The target is a plasmid stabilization system protein from Cyanophyceae, possibly a single domain of it.

Target sequence: MTYKVLITPEAELDLEDAYNWYEQQIMGLGSEFIRVVDASFSAIQRNLFACPNIHQQVRKKLIRKFPYGLLYIIDDVRRYRVFGL

Starting nanobody, numbered sequentially along the chain: QVQLQESGGGLVQAGGSLRLSCATSTHISSIKYMAWFRQAPGKEREFVAVLLLSIGFTDYANSVKNRFTISRDNAKNTVYLQMNSLKPEDTAVYYCAASKNFLFFGNSDQYDNWGQGTQVTVSS

Computed backbone of the complex, before any changes:
Amino acid sequence: MTYKVLITPEAELDLEDAYNWYEQQIMGLGSEFIRVVDASFSAIQRNLFACPNIHQQVRKKLIRKFPYGLLYIIDDVRRYRVFGL
Amino acid sequence: QVQLQESGGGLVQAGGSLRLSCATSTHISSIKYMAWFRQAPGKEREFVAVLLLSIGFTDYANSVKNRFTISRDNAKNTVYLQMNSLKPEDTAVYYCAASKNFLFFGNSDQYDNWGQGTQVTVSS
Repeated sequence: MTYKVLITPEAELDLEDAYNWYEQQIMGLGSEFIRVVDASFSAIQRNLFACPNIHQQVRKKLIRKFPYGLLYIIDDVRRYRVFGL
Repeated sequence: QVQLQESGGGLVQAGGSLRLSCATSTHISSIKYMAWFRQAPGKEREFVAVLLLSIGFTDYANSVKNRFTISRDNAKNTVYLQMNSLKPEDTAVYYCAASKNFLFFGNSDQYDNWGQGTQVTVSS
């Protein structure tokens, strides 16, 4: 079974703000940011436990190419929660 | 609960165009993203296109880039797939799907709601 991702409203707003900011800098850069973030979700899903704990149950996946990290916790065997960027 | 209904499929000659519609039962703004998938007989369902409704981001499978366009009409709670320069390889049942998850849009397992599908047949 594939794990489901849950993203908090705060993390959603962070992604939207970053998208809009990058698109204002260079047309297409925000789209590349979204594609790389989506690839990071896929990487997390393939190995939920690979990224190190940085504090208690919180894990951080560094986003390739961009100066961001995804903060997440594993809620249960089949779900993880993204709560920060 | 979001209910989805596809329409606009049919038979078309290669090189032709079709526009698929996906009507939703709720205001489209309550959905995070909508996507089109397709499934040909004997094959797995494959990603076609996605629209992230909050920011207007779109993406496409390589096989349909520059030929297909996903768009929306918020007043009608409808998402469209404009399909141009159709090829016999585009023959499939086309499904719309909706998700409340923000990303991971190419993975069909992340979609909570699916339409029943509409057949597109492209003759040579």

Every structure, gain, loss and neutral effect described here is computed, not measured.

## Variant 1

Ile55Glu/Phe104Lys puts charges at two hydrophobic binder positions. Ile55, in CDR2, lies against target Glu16, Tyr19 and Ile34. Phe104, in CDR3, covers target Phe41, Ser42 and Gln45, and its backbone hydrogen-bonds to Asp38.

The result is a large predicted loss, with no reliable binding mode. Glu55 beside the target's Glu16 is a plausible cause, though either charge could be responsible.

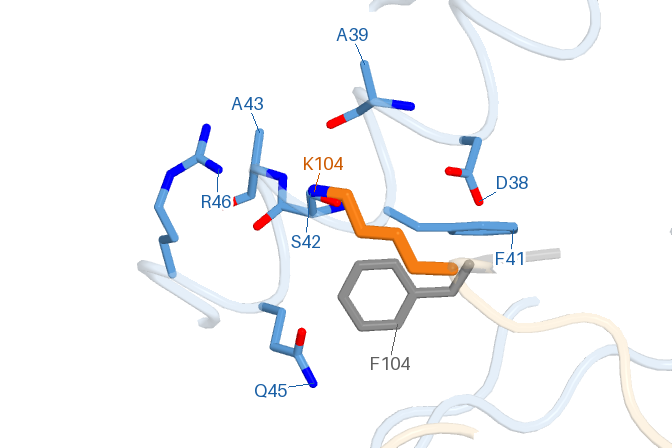
Phe104Lys, overlaid on the earlier pose near target Asp38, Phe41 and Gln45, with the old side chain gray, the new one orange and target residues blue. These views use one predicted model apiece and draw its polar contacts as dashes; the discussion ignores those that don't recur across predictions.

## Variant 2

Ser54Ala/Ile55Gly/Phe105His changes the serine that hydrogen-bonds to target Glu16, the adjacent isoleucine, and a CDR3 ring resting on target Asp38.

The modelled interface deteriorates sharply, and the nanobody's placement becomes uncertain. Losing a hydroxyl and a hydrophobic side chain together probably weakens CDR2's hold, while the histidine's part is unknown.

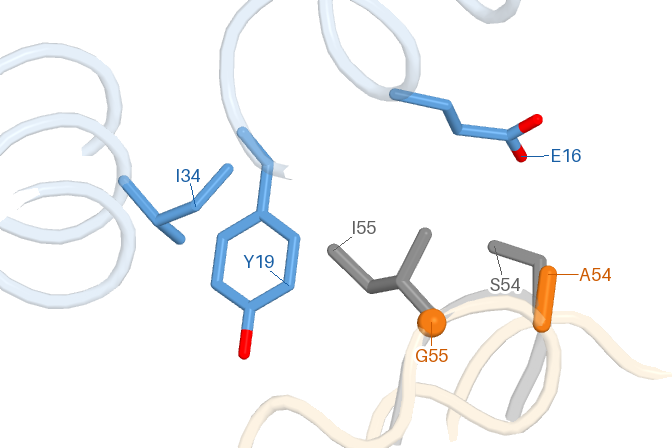
Ile55Gly/Ser54Ala, overlaid on the earlier pose beside target Glu16, Tyr19 and Ile34.

## Variant 3

Asn101Leu/Phe104Gly/Phe105Tyr reworks CDR3. Asn101 only grazes target Val5, Phe104 covers the target's Phe41 patch, and both phenylalanines hydrogen-bond through their backbones to target Asp38.

The modelled interface improves, and this becomes the working design. Leu101 sits against Val5, and binder Leu103 gains target Ile7. Gly104 keeps its backbone bond, while Tyr105 stays against Asp38 without a clear one here. Better hydrophobic cover of the target's strand may explain the gain. The ring at 104 is dispensable in this combination.

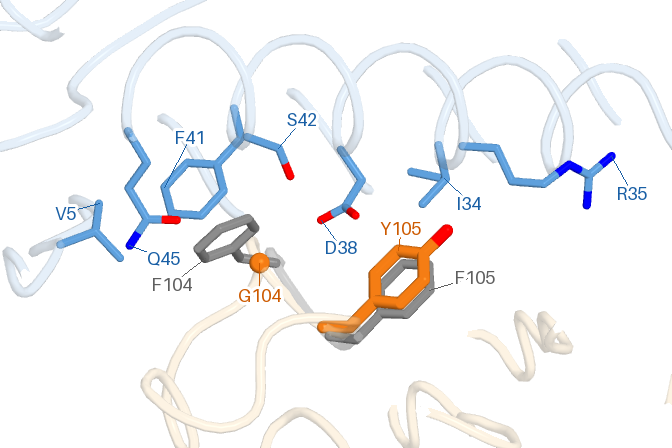
Phe104Gly/Phe105Tyr near target Asp38, Phe41, Ser42 and Gln45.

## Variant 4

In Ser54Phe/Ile55Phe/Leu103Asp, two rings replace the CDR2 residues facing target Glu16 and Tyr19. Aspartate replaces a leucine nestled among target Ile7, Leu15, Val37 and Phe41.

The combination is predicted to destabilize the complex severely, leaving no dependable pose. Burying a carboxylate in that hydrophobic pocket is likely costly, and the rings may also crowd CDR2.

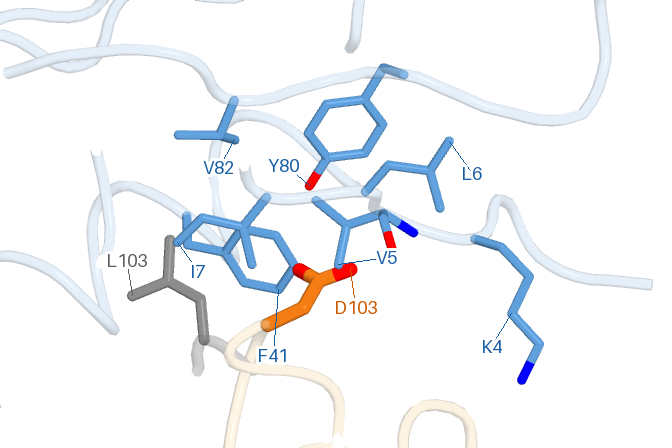
Leu103Asp, overlaid on the earlier pose near target Val5, Ile7 and Phe41.

## Variant 5

Met34Val/Gln110Asn shortens two binder side chains. Met34, in CDR1, has no persistent target contact, and Gln110, in CDR3, just brushes target Val5 and Gln45.

This pair is expected to help and joins the working design. Asn110 hydrogen-bonds to Gln45, and binder Ile55 regains contact with target Ile34. The shorter amide may be better placed for its partner. Val34 stays off the interface, so any contribution from it would be indirect.

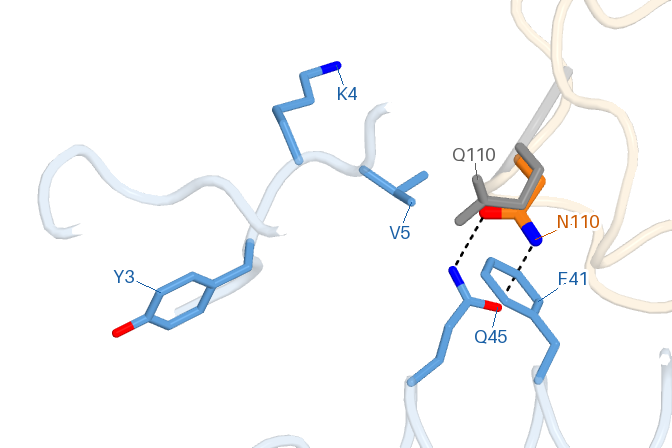
Gln110Asn near target Val5, Phe41 and Gln45.

## Variant 6

Asp59Tyr/Leu101Gly/Asn107Ser alters the CDR2 acid beside target Arg35, the leucine over target Val5 and Ile7, and a CDR3 amide lightly touching target Gln45.

A large predicted loss follows, without a well-defined complex. The variant gives up both a complementary charge and hydrophobic cover of the strand, and either could matter.

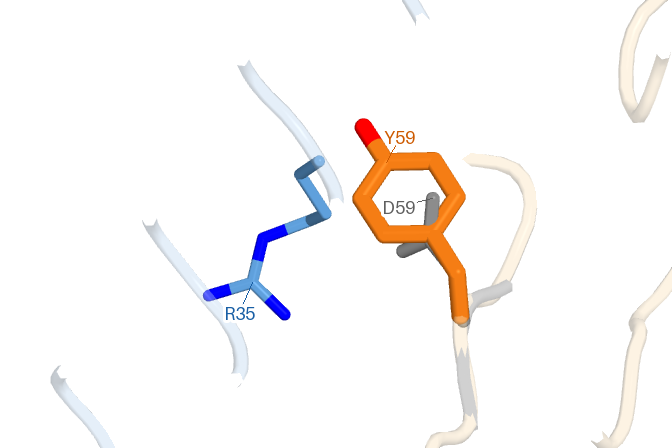
Asp59Tyr, overlaid on the earlier pose beside target Arg35.

## Variant 7

Lys32Leu/Phe57Tyr/Tyr105Arg touches all three binding loops. Binder Lys32 forms a salt bridge with target Glu12, Phe57 rests on target Ser31, Ile34 and Arg35, and Tyr105 meets target Asp38.

The mutations are expected to hurt badly, and no convincing pose emerges. Losing the salt bridge is one likely cost. Arg105 might have paired with Asp38, but it also brings positive charge close to Arg35.

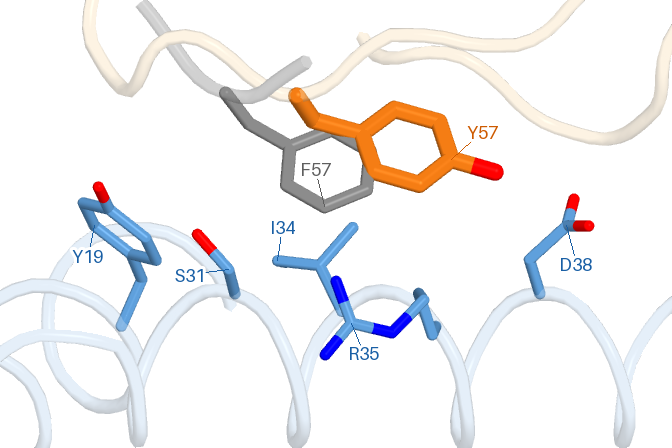
Phe57Tyr near target Tyr19, Ser31, Ile34 and Arg35.

## Variant 8

Phe102Met/Tyr105Phe/Ser108Thr returns to CDR3. Phe102 lies against target Ile7, Glu12, Leu15 and Glu16, Tyr105 against target Asp38, and Ser108 has no lasting contact.

The trio is predicted to stabilize the complex and is carried forward. Met102 keeps the three helix contacts but releases Ile7. Phe105 adds target Ile34, while Thr108 stays clear. Binder Asp59 recovers a salt bridge to target Arg35, and Asn107 hydrogen-bonds to target Gln45. Flexible methionine and a less polar ring may let the loop settle better, though neither is isolated.

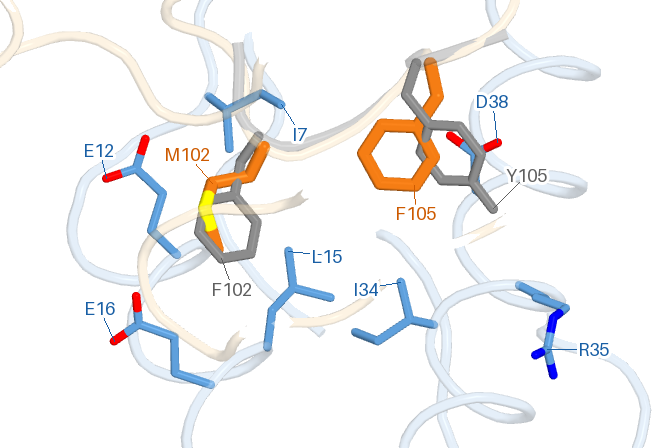
Phe102Met/Tyr105Phe near target Glu12, Leu15, Glu16, Ile34 and Asp38.

## Variant 9

Lys100Asp/Leu101Ser/Asn107Glu adds two acids and a hydroxyl to CDR3. Lys100 skims target Glu12, Leu101 covers target Val5 and Ile7, and Asn107 bonds to target Gln45.

The modelled interface deteriorates greatly. Ser101 hardly reaches the strand, Glu107 only brushes target Ser42 and Gln45, and binder Phe105 loses target Ile34. Reduced packing probably contributes, as may repulsion between Asp100 and Glu12.

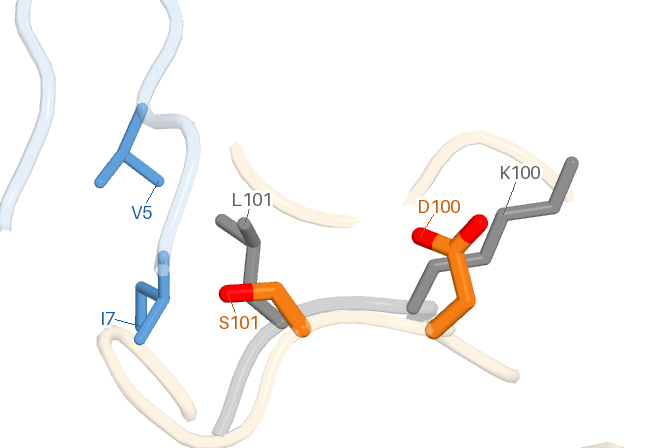
Leu101Ser/Lys100Asp with target Val5 and Ile7.

## Variant 10

Asp59Met/Met102Tyr/Asn107Ile replaces the binder's partners for target Arg35 and Gln45, along with the methionine beside target Glu12, Leu15 and Glu16.

This gives a predicted loss. Tyr102 keeps its neighbors and adds a hydrogen bond to Glu16. Met59 still touches Arg35, and Ile107 meets target Ser42 and Gln45, but their side chains cannot make the former polar bonds. The new contacts apparently fail to compensate.

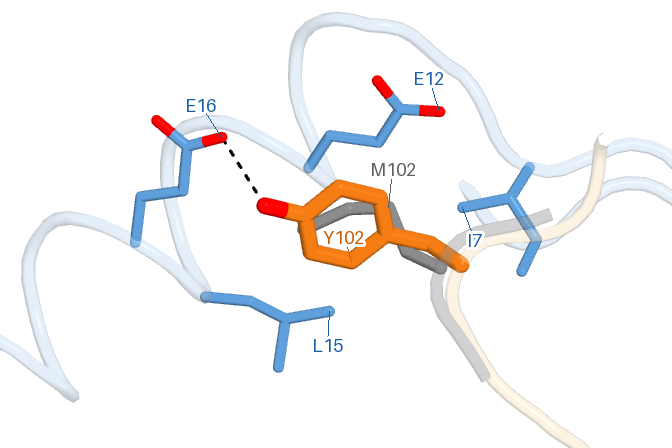
Met102Tyr beside target Glu12, Leu15 and Glu16.

## Variant 11

Lys100Ile/Leu101Ala/Asn107Thr revisits the binder residues near target Glu12, over Val5 and Ile7, and bonded to Gln45, this time with uncharged replacements.

The complex is predicted to be much less stable. Ile100 remains marginal, Ala101 just grazes Ile7, and Thr107 has no consistent contact. Since no acid is added, the shared loss of strand cover and the Gln45 bond could explain both this result and variant 9.

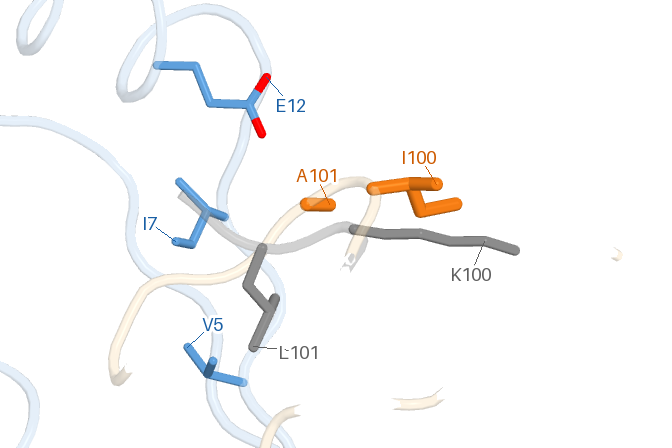
Leu101Ala/Lys100Ile near target Val5, Ile7 and Glu12.

## Variant 12

Ile55Gly/Asn107Leu/Asn110Leu removes the side chain against target Glu16, Tyr19 and Ile34, and swaps both amides bonded to target Gln45 for leucines.

The modelled interface deteriorates and rearranges. Both leucines reach target Phe41, with Leu107 also touching Gln45 and Leu110 touching Val5. Binder Gly55 and Thr58 form backbone bonds to target Tyr19 and Arg35, respectively, and Leu52 meets Tyr19. Binder Lys32 switches from target Glu12 to Glu16, Ser54 loses its bond, and Leu101 leaves Val5. The shifted arrangement seems a poorer fit despite its new contacts.

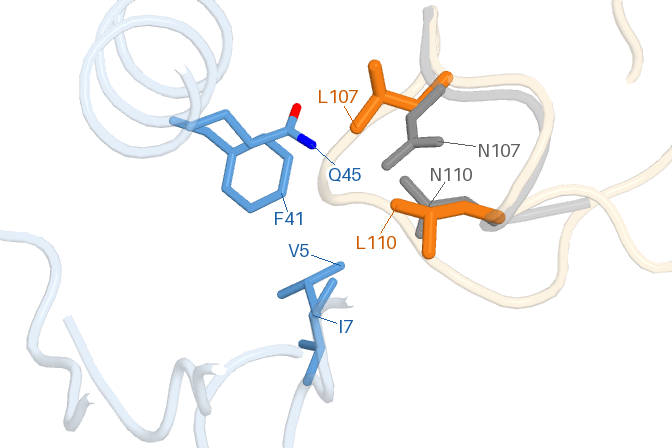
Asn110Leu/Asn107Leu near target Val5, Phe41 and Gln45, with the earlier binder overlaid on the new pose.

## Variant 13

Phe57Trp/Leu103Trp enlarges two hydrophobic binder residues. Phe57 contacts target Ser31, Ile34 and Arg35, while Leu103 sits among target Ile7, Leu15, Val37, Asp38 and Phe41.

The predicted loss is large. Trp103 keeps its neighbors and adds Ile34, but Trp57 loses Arg35. Binder Lys32 gains packing against target Glu12, whereas Asp59, Leu101 and Met102 lose theirs against target Arg35, Ile7 and Glu16, respectively. The bulky rings may prop the surfaces apart.

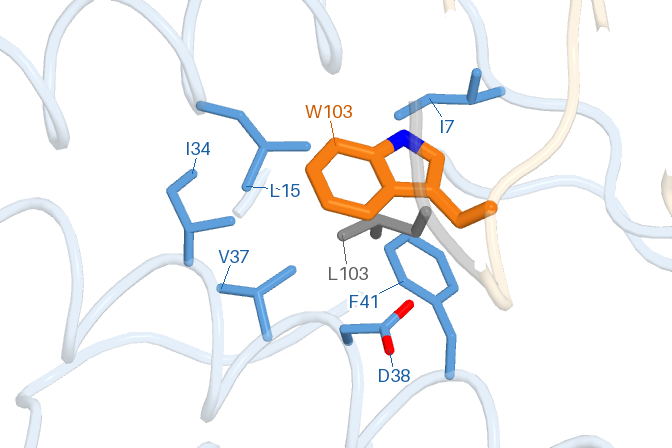
Leu103Trp among target Ile7, Leu15, Ile34, Val37 and Phe41.

## Variant 14

Ser54Tyr/Phe57Tyr/Asp59Asn changes CDR2's hydrogen-bond donor to target Glu16 and both its residues against target Arg35.

These mutations are expected to hurt. Tyr54 lies against target Leu15 and Glu16 without the bond, Tyr57 keeps only target Ser31 and Ile34, and Asn59 disengages. In CDR3, Leu103, Phe105 and Asn107 lose target Ile7, Ile34 and Gln45, respectively. Releasing Arg35 may loosen the whole interface. A pose survives, so Tyr57 by itself is unlikely to explain variant 7.

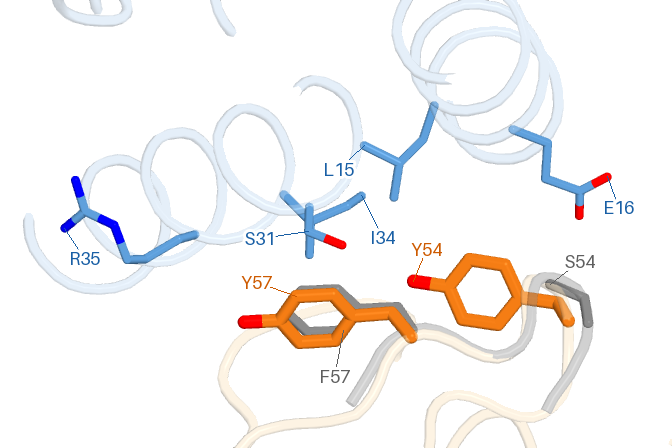
Phe57Tyr/Ser54Tyr near target Leu15, Glu16, Ser31, Ile34 and Arg35.

## Variant 15

Ser54Thr/Leu103Lys adds a methyl group to the binder's partner for target Glu16 and replaces the leucine in the target's hydrophobic pocket.

The pair is predicted to destabilize the complex greatly, and its geometry becomes unreliable. Threonine retains a hydroxyl, making lysine the likelier cause. Even with target Asp38 nearby, the pocket seems poorly suited to either charge.

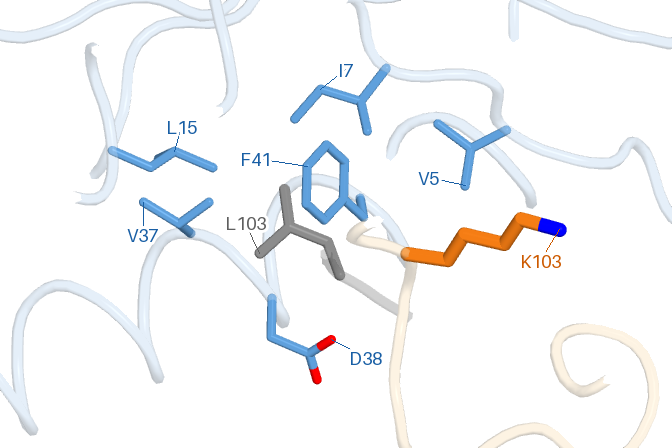
Leu103Lys among target Ile7, Leu15, Val37, Asp38 and Phe41.

## Variant 16

Phe57Ile/Phe105Asp/Asn110Phe replaces the two binder rings that contact target Ile34, plus an amide bonded to target Gln45.

The modelled interface deteriorates drastically, with no trustworthy pose. Asp105 would face the like charge of target Asp38, and Phe110 lacks the hydrogen-bonding amide. Isoleucine may also cover the helix less well than Phe57.

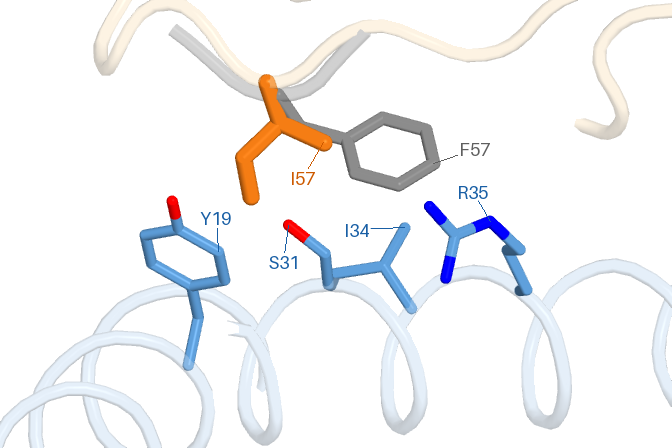
Phe57Ile, overlaid on the earlier pose near target Ser31, Ile34 and Arg35.

## Variant 17

Ile55Ser/Phe57Leu/Leu101Tyr shrinks the CDR2 residues covering the target around Tyr19, Ile34 and Arg35, and enlarges the CDR3 residue over target Val5 and Ile7.

The variant is expected to hurt considerably and finds no settled binding mode. CDR2 probably loses too much hydrophobic surface, although a poor fit for Tyr101 is also possible.

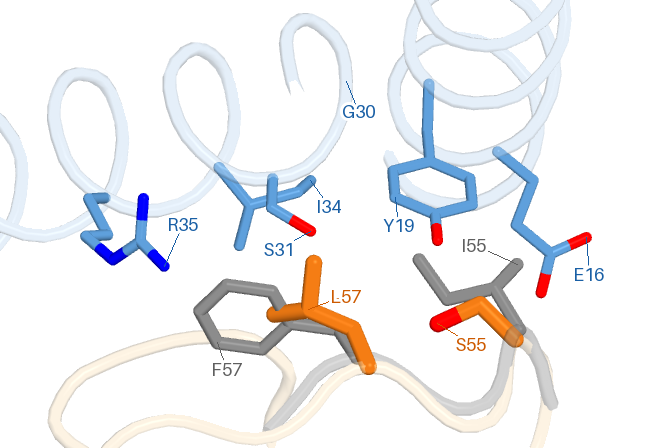
Phe57Leu/Ile55Ser, overlaid on the earlier pose near target Glu16, Tyr19, Ile34 and Arg35.

## Variant 18

Lys32Tyr/Leu103Lys/Phe105Gln changes the binder's salt-bridge partner for target Glu12, its pocket leucine, and the ring against target Ile34 and Asp38.

The outcome is a heavy predicted loss, with the pose unresolved. Lys103 recurs from variant 15, reinforcing the suspicion of buried charge, but losing the salt bridge and ring could add to the cost.

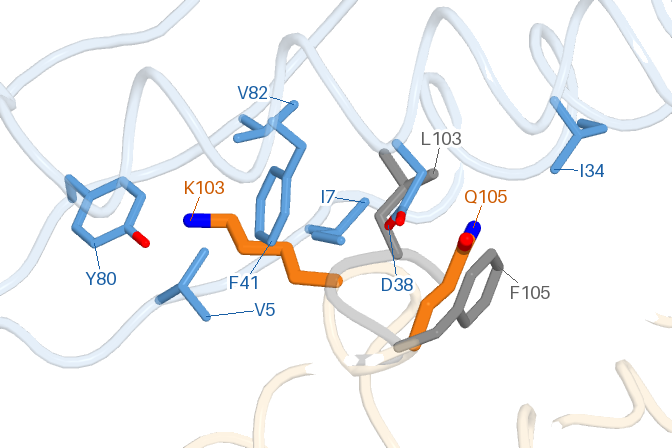
Leu103Lys/Phe105Gln, overlaid on the earlier pose near target Ile7, Ile34, Asp38 and Phe41.

## Variant 19

Ser99Gly/Leu101Asn/Met102Leu alters the start of CDR3. Ser99 has no regular target contact, Leu101 covers target Val5 and Ile7, and Met102 meets target Glu12, Leu15 and Glu16.

The modelled interface deteriorates. Leu102 preserves its contacts and Gly99 stays off the target, while Asn101 keeps Ile7 but loses Val5. That fits a preference for leucine at 101, though glycine could also loosen the loop.

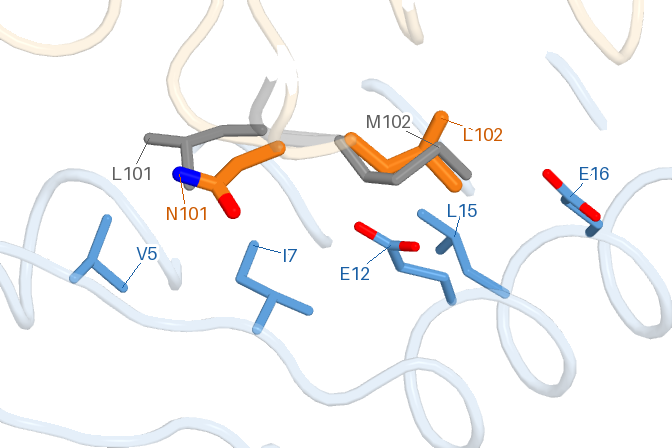
Met102Leu/Leu101Asn near target Val5, Ile7, Glu12, Leu15 and Glu16.

## The resulting design

Variant 8 is the best overall, carrying Met34Val/Asn101Leu/Phe102Met/Phe104Gly/Ser108Thr/Gln110Asn, with Phe105 restored. It shows a large predicted gain over the start, and its modelled interface is moderately confident.

Final sequence: QVQLQESGGGLVQAGGSLRLSCATSTHISSIKYVAWFRQAPGKEREFVAVLLLSIGFTDYANSVKNRFTISRDNAKNTVYLQMNSLKPEDTAVYYCAASKLMLGFGNTDNYDNWGQGTQVTVSS

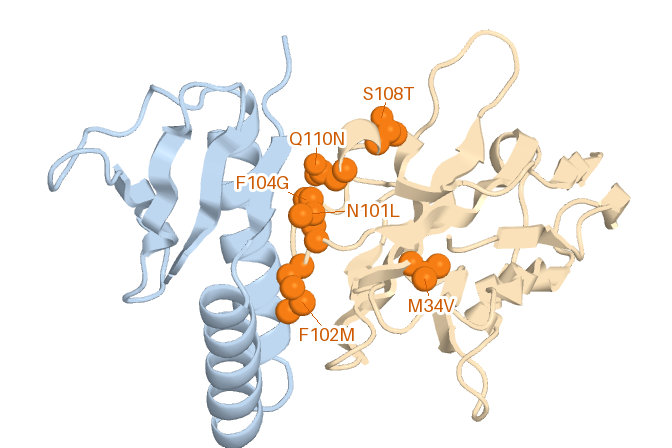
The final complex, with the target pale blue, the binder pale orange and side chains that differ from the start as orange spheres.

## What this target wants

Every variant combines mutations, so individual preferences remain inferences. The predictions favor a hydrophobic CDR3 center: Leu101 over target Val5 and Ile7, Leu103 in the pocket lined by target Ile7, Leu15, Val37 and Phe41, and Met102 along the adjoining helix. Binder Gly104 and Phe105 supply backbone bonds to target Asp38, so position 104 needs no large side chain. Ile55 and Phe57 in CDR2 join the ring of Phe105 around target Ile34.

Around this center, the predictions favor matched polar partners: binder Lys32 for target Glu12, Ser54 for Glu16, Asp59 for Arg35, and Asn107 and Asn110 for Gln45.

They disfavor charge at binder positions 55, 103 and 105, small side chains at 55 and 101, tryptophans at 57 and 103 together, and trading the surrounding polar bonds for extra hydrophobic contact.